A nanobody against a Pseudomonas CBM-cenC domain-containing protein

We start with a nanobody that lies across the strands of a CBM-cenC domain-containing protein from Pseudomonas, touching it with all three CDR loops and some framework. Every structure and every change in binding here is computed, not measured.

The target: MSQQSEKDNSNLLLNGNFLNGGTHWNPNSQAKVRFEEGHCALQVDALITQRVEINAEGDFEFSVRMKTDSGSACRATLELLPSNQTVHFNIGGGIPWTKQEQIVNAPAGTTEMIVTLSANDGTRGEFGSCFDFALLIPLSN

The starting nanobody: QVQLVETGGGLVQPGGSLRLSCTASGFSFSFVTMTWYRQAPGKQRELVAVISPFDNKTNYTDSVRGRFTISRDNTKNMVYLQMNSLKPEDTAVYYCNVPVYDSWGQGTQVTVSS

In silico complex, binder last:
């Protein structure tokens, strides 16, 4: 058996590293979303979503690695439902690959988590907003 | 450009009904959560109702549960709030919100008074 620690939890997001193309991610546009070699790239107004059905309570790590070109801005959003507790990560303006992360407490009665990766600003036609992983990891089993 | 426009507010007597509408544009409406919030004078903005994308699951703050109904029409890019059995404490400016874009409409006033 492998050694276990408080941080060896598995990712609740399927294909969160984009190694299996767009599998499990729901894009709003085929033309504005590219799934490439361990990342996705988005034109402005594009988004991809993944919904996790769960009976959750307690602390989770939410982390996303993100990049923008100089004309772009992107956002990662975690929504906990039904409470509507929401976490955003935002970057823009020529930011190299950077990891954003936060511990998020899910209140009792949380039944759904929605992760949305979106390109919120950019030059039309340019795939200027990129994501190479998204993690949603329970911190205590 | 994300735009949200609320309509349908007004003056109504206690026990009356109103239907609020929010017209949305500039984003893929069917892919995102839509919410209603309200803000009474001197109070913090509070969640009223939420509707999920895809499966359209709904939830409500306790004070409106059973009286208010959130719904959406993905073909018209509209979200609605049907408000029945209105009470004076429901008096507020009501806002449509898109959490993913952190975007808000300008609000519509609802006043419940005899």
């Amino acid at each position: 058996m492998s050694q276990q620690s408080e941080k060896d939890n598995s990712n609740l997001l399927l294909n969160g590293n984009f190694l299996n193309g767009g599998t499990h991610w729901n894009p709003n546009s085929q033309a504005k979303v590219r799934f490439e070699e361990g990342h996705c790239a988005l034109q402005v107004d594009a988004l991809i979503t993944q919904r996790v059905e769960i009976n959750a309570e307690g602390d989770f790590e939410f982390s996303v690695r993100m990049k923008t070109d100089s004309g772009s801005a992107c956002r990662a959003t975690l929504e906990l439902l039904p409470s509507n507790q929401t976490v955003h990560f935002n970057i823009g303006g020529g930011i190299p690959w950077t990891k954003q992360e936060q511990i998020v407490n899910a209140p009792a009665g949380t039944t759904e988590m929605i992760v949305t990766l979106s390109a919120n600003d950019g030059t039309r036609g340019e795939f200027g907003s990129c994501f190479d992983f998204a993690l949603l990891i329970p911190l205590s089993n | 450009q994300v735009q949200l426009v609320e309509t349908g507010g007004g003056l109504v007597q206690p026990g009356g009904s109103l239907r609020l509408s929010c017209t949305a544009s500039g984003f893929s409406f069917s892919f995102v959560t839509m919410t209603w919030y309200r803000q009474a004078p001197g109070k913090q903005r509070e969640l009223v109702a939420v509707i999920s994308p895809f499966d359209n699951k709904t939830n409500y703050t306790d004070s409106v549960r059973g009286r208010f109904t959130i719904s959406r029409d993905n073909t018209k890019n509209m979200v609605y709030l049907q408000m029945n059995s209105l009470k004076p404490e429901d008096t507020a400016v009501y806002y449509c919100n898109v959490p993913v874009y952190d975007s808000w409409g300008q609000g519509t006033q609802v006043t419940v008074s005899s």

Numbering is sequential along each chain, with no antibody scheme. In CDR1, the binder's Phe31 rests on target residues Asn26, Pro27, Asn28 and Leu47, while Thr33 hydrogen-bonds to the target's Glu79. CDR2 reaches the target's Arg51, Pro82 and Glu112, CDR3 makes backbone hydrogen bonds to its Arg75 and His88, and the framework meets its Asn84. Each candidate mutates the incumbent, the best design so far, and is compared with it.

Candidate 1. It seems from the prediction that the S52W variant binds far less strongly than the incumbent. In CDR2, Ser52 hydrogen-bonds to the target's Glu112; with tryptophan, no reliable pose emerges. Probably the big ring cannot fit where a small hydroxyl does.

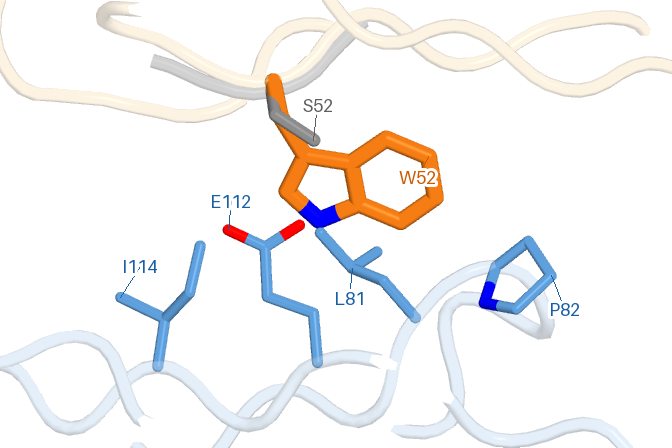
S52W laid onto the earlier pose near target Leu81, Pro82, Glu112 and Ile114, with the old side chain gray, the new one orange and target residues blue. Dashes in these pictures mark polar contacts in a single prediction; only those that persist from model to model count as bonds in the text.

Candidate 2. The variant with T33A and P99V is likely, by computation, to bind far less avidly. Alanine cannot keep Thr33's hydrogen bond to the target's Glu79. CDR3's Pro99 lies against that same glutamate and bonds through its backbone to the target's His88. The complex becomes uncertain, and either mutation could be responsible.

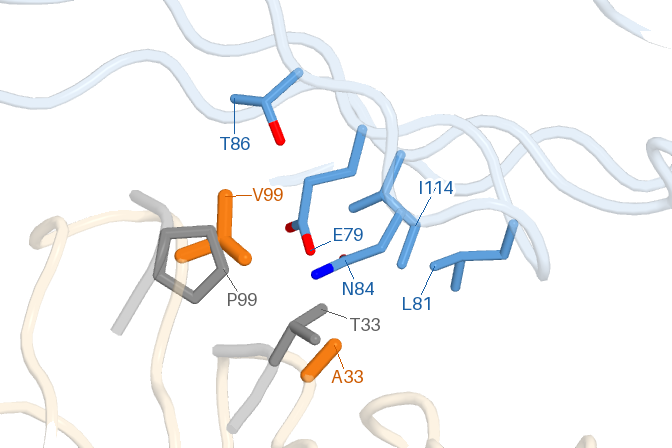
T33A and P99V with target Glu79, Leu81, Asn84, Thr86 and Ile114.

Candidate 3. We alter the binder by N59R and P99S, and its predicted grip loosens sharply. CDR2's Asn59 rests on the target's Pro82, and we can no longer place the nanobody with confidence. Losing proline's rigidity may unsettle CDR3, but the new arginine could equally be at fault.

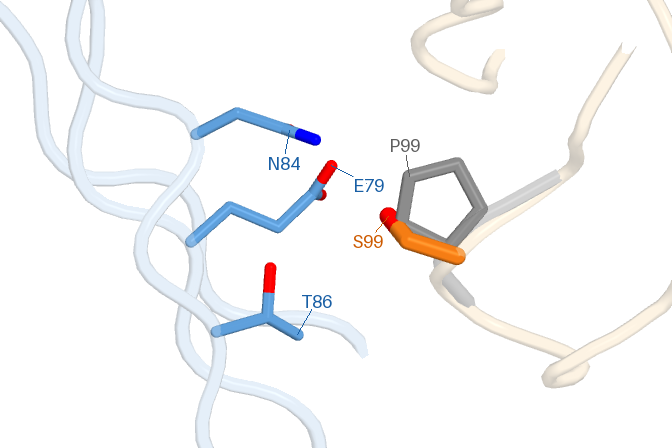
P99S laid onto the earlier pose, with target Glu79, Asn84 and Thr86.

Candidate 4. If we apply D55G and Y101F, binding is expected to fall steeply. Glycine removes CDR2's salt bridge to the target's Arg51. Phenylalanine drops the hydroxyl of CDR3's Tyr101, whose bond to the target's Arg75 is a backbone one. The lost charge is a plausible culprit, but with two mutations and no dependable pose we cannot tell.

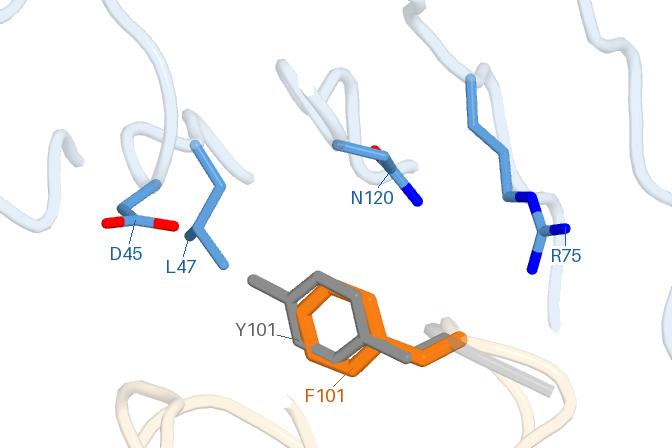
Y101F with target Asp45, Leu47, Arg75 and Asn120.

Candidate 5. With S28T and T35M, the modelled binding seems far weaker. In CDR1, Ser28 touches and hydrogen-bonds to the target's Asn28, while Thr35 only grazes the target's Asn84. Both replacements are larger, so crowding is possible, but the pose is too uncertain to show where.

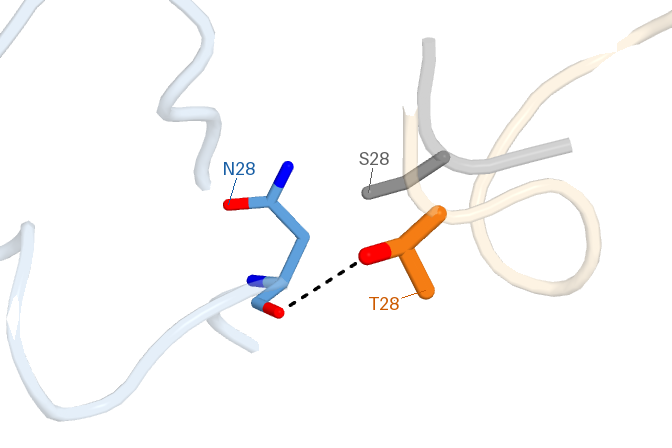
S28T beside the target's Asn28.

Candidate 6. The G26L variant is predicted to bind more avidly than the incumbent. Neither glycine nor leucine at this CDR1 position touches the target consistently, so contacts do not explain the gain. Perhaps leucine restricts a flexible loop. G26L joins the incumbent.

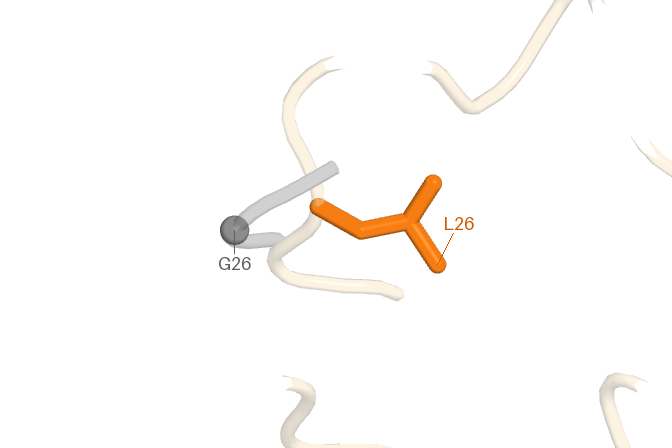
G26L, with no target residue close enough to draw.

Candidate 7. The mutation Y101R greatly loosens the predicted grip. In the incumbent, Tyr101 has its backbone bond to the target's Arg75 and also leans on the target's Asn120. With arginine, no clear pose remains, possibly because we have put one positive charge near another.

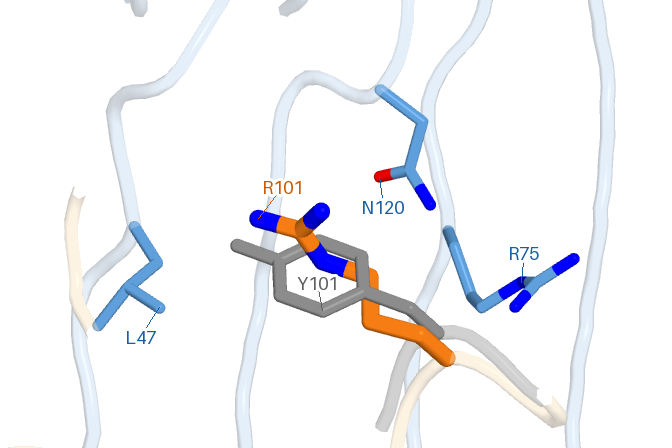
Y101R laid onto the earlier pose, with target Leu47, Arg75 and Asn120.

Candidate 8. If we apply N59I alone, computed binding goes a long way down. Asn59's contact with the target's Pro82 gives way to an unreliable pose. Isoleucine branches close to the backbone and may fit poorly where the flat amide sits.

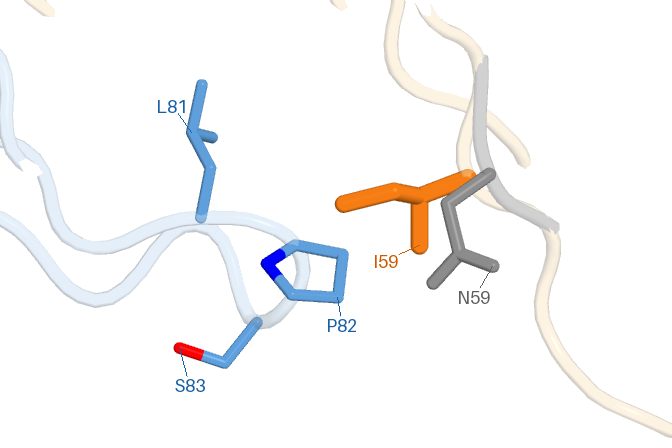
N59I laid onto the earlier pose, with target Leu81, Pro82 and Ser83.

Candidate 9. The V32R variant appears, in the model, to bind far less strongly. CDR1's Val32 just brushes the target's Leu47, and with arginine the placement is in doubt. A long, charged side chain may disturb the loop or sit badly by that leucine.

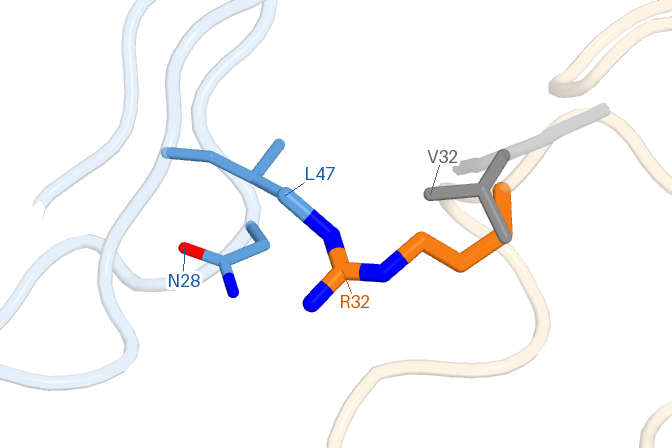
V32R with target Asn28 and Leu47.

Candidate 10. The T35H variant is expected to bind much less avidly. Thr35 hardly reaches the target's Asn84, yet histidine leaves no trustworthy pose. Taken with the earlier methionine, this suggests limited room, even where contact is slight.

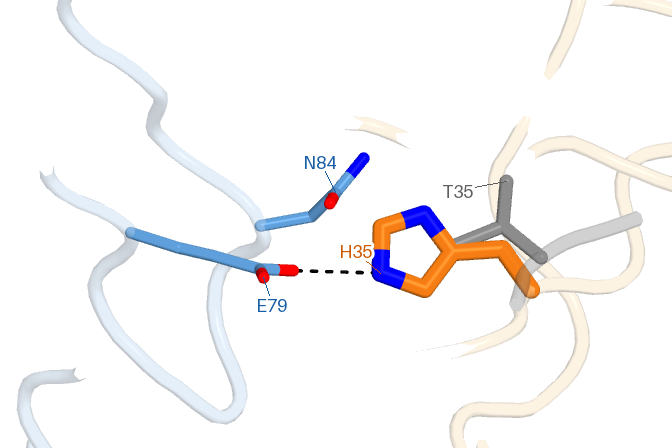
T35H with target Glu79 and Asn84.

Candidate 11. We introduce V100T, and the computed grip slackens greatly. In CDR3, threonine keeps both of valine's contacts, the backbone bond to the target's Arg75 and the packing against its Thr116, so these do not account for the drop. One possibility is that a hydroxyl is costly to bury where a methyl sat.

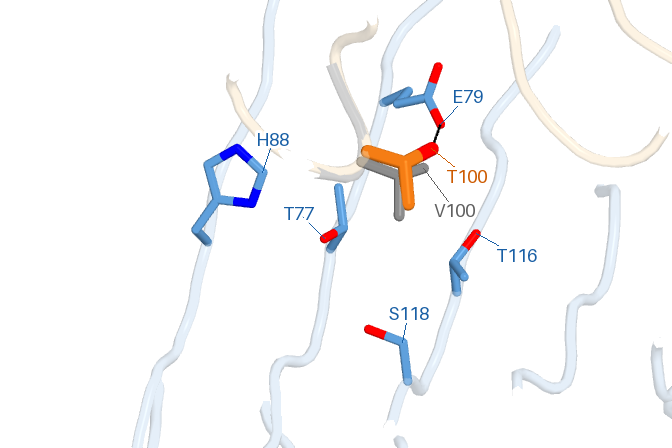
V100T with target Thr77, Glu79, His88, Thr116 and Ser118.

Candidate 12. If we apply S28G and F54Y, predicted binding goes up. The incumbent's Ser28 lies against the target's Asn28 and Leu47; glycine only skims Asn28. In CDR2, Phe54 simply rests on the target's Thr49, whereas tyrosine hydrogen-bonds to that residue's side chain and backbone and packs against the target's Arg51 and Ile114. The hydroxyl is an attractive explanation, but neither mutation is tested alone. We carry both forward.

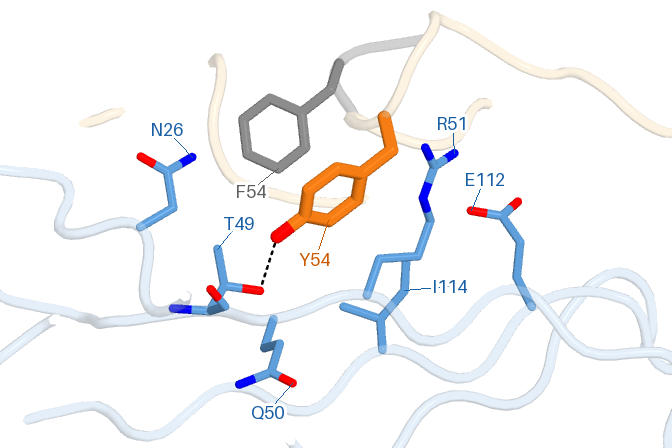
F54Y with target Asn26, Thr49, Gln50, Arg51, Glu112 and Ile114.

Candidate 13. The F31Y variant seems, by prediction, to bind about as strongly as the incumbent. Tyrosine still covers the target's Asn26, Pro27 and Asn28 but loses its Leu47. The ring apparently does the work here, with no net benefit from a hydroxyl. We keep Phe31.

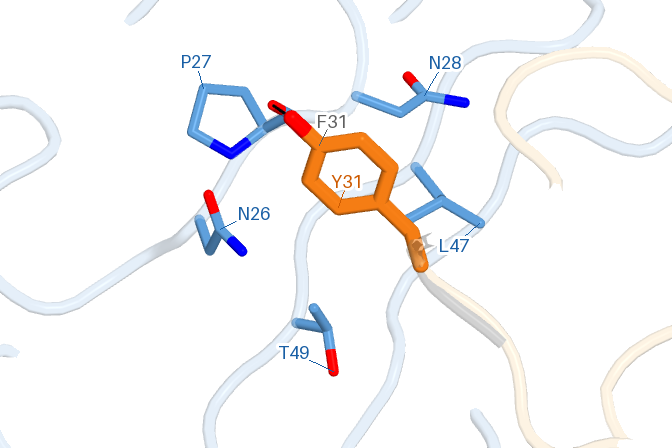
F31Y with target Asn26, Pro27, Asn28, Leu47 and Thr49.

Candidate 14. The D102Q variant is predicted to bind far less avidly. CDR3's Asp102 makes only glancing contact with the target's Arg75 and His88. Glutamine settles against His88, but the binder's Pro99 loses its packing on the target's Glu79. Removing a negative charge near Arg75, or shifting the loop, may outweigh the new contact.

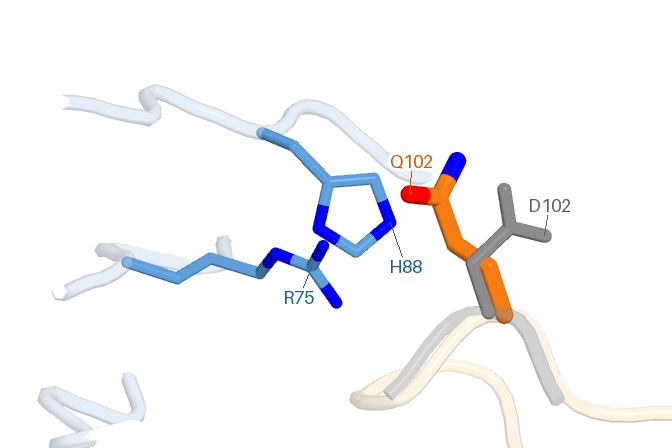
D102Q with target Arg75 and His88.

Candidate 15. We alter the binder by S52L, and its modelled grip loosens. Leucine trades the hydrogen bond to the target's Glu112 for packing on its Leu81. Elsewhere in CDR2, Pro53 gains a backbone bond to the target's Arg51, Lys57 forms a salt bridge with Glu112, and Asp55 escapes the like charge of the target's Glu53. But Tyr54 loses its packing on the target's Arg51 and Ile114. As with tryptophan, a larger residue without the hydroxyl seems to suit this spot poorly.

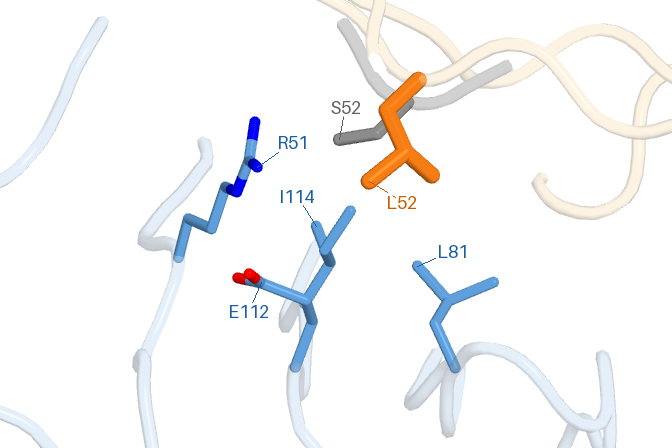
S52L with target Arg51, Leu81, Glu112 and Ile114.

Candidate 16. If we apply N59W, binding is expected to rise. Tryptophan rests on the target's Pro82, as asparagine does, and the binder's Asp55 no longer lies near the target's Glu53. Aromatic rings stack well on proline, so a broad, flat face may provide what isoleucine and arginine cannot. N59W enters the incumbent.

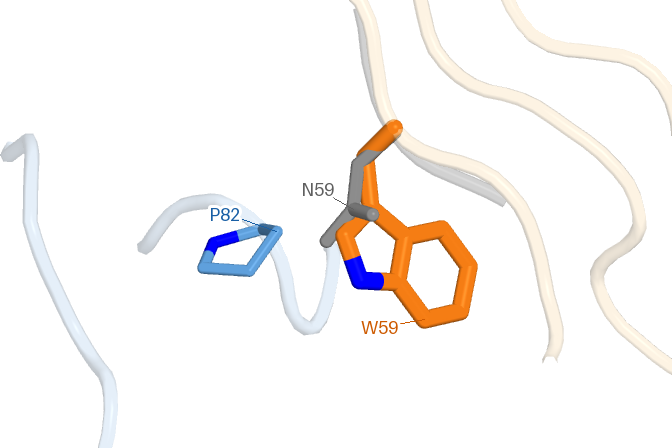
N59W beside the target's Pro82.

Candidate 17. The T33M variant appears to bind far less strongly in the prediction. Methionine cannot replace Thr33's hydrogen bond to the target's Glu79, and no convincing pose forms. Alanine lacks that hydroxyl too, which suggests the bond matters.

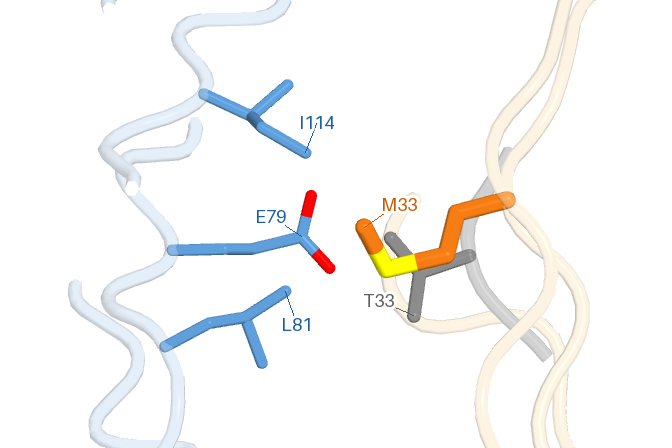
T33M with target Glu79, Leu81 and Ile114.

The best design overall is candidate 16, carrying G26L, S28G, F54Y and N59W. It is predicted to bind far better than the start, with a confidently modelled interface. Its Phe27 now lies against the target's Asn28, Ser29, Lys32 and Asp45, though we cannot assign that to any one mutation.

The final sequence: QVQLVETGGGLVQPGGSLRLSCTASLFGFSFVTMTWYRQAPGKQRELVAVISPYDNKTWYTDSVRGRFTISRDNTKNMVYLQMNSLKPEDTAVYYCNVPVYDSWGQGTQVTVSS

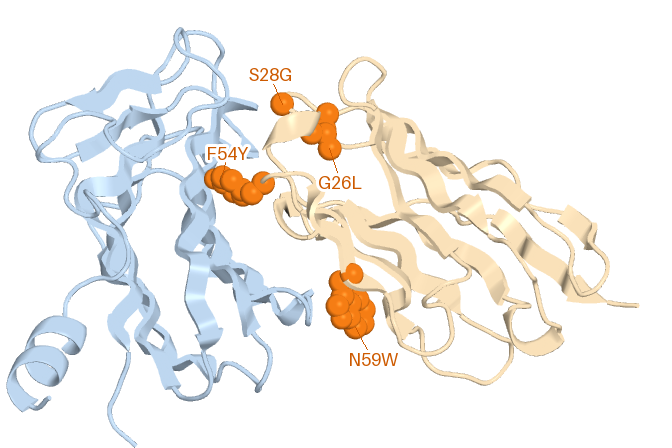
The final complex, with the target pale blue, the binder pale orange and side chains that differ from the start as orange spheres.

So what does this target want? The predictions favor aromatic rings on the binder: Phe27 and Phe31 around the target's Asn28, Trp59 on its Pro82, and Tyr54 bonding to its Thr49, the last adopted together with Gly28. Leu26 is favored too, without direct contact. They favor small hydroxyl side chains at binder positions 33 and 52, facing the target's Glu79 and Glu112. The binder's Asp55 keeps its salt bridge to the target's Arg51, and framework residues Tyr37 and Leu47 stay against the target's Asn84. Along the target's Arg75, His88 and Thr116, the predictions favor leaving CDR3's Pro99, Val100, Tyr101 and Asp102 intact, although Pro99, like Asp55, is only changed alongside another mutation.

On the binder, the predictions argue against extra bulk at 33, 35 and 52, arginine at 32 or 101, isoleucine at 59, a polar threonine at 100 and neutral glutamine at 102. Even residues that scarcely touch the target can be costly to change.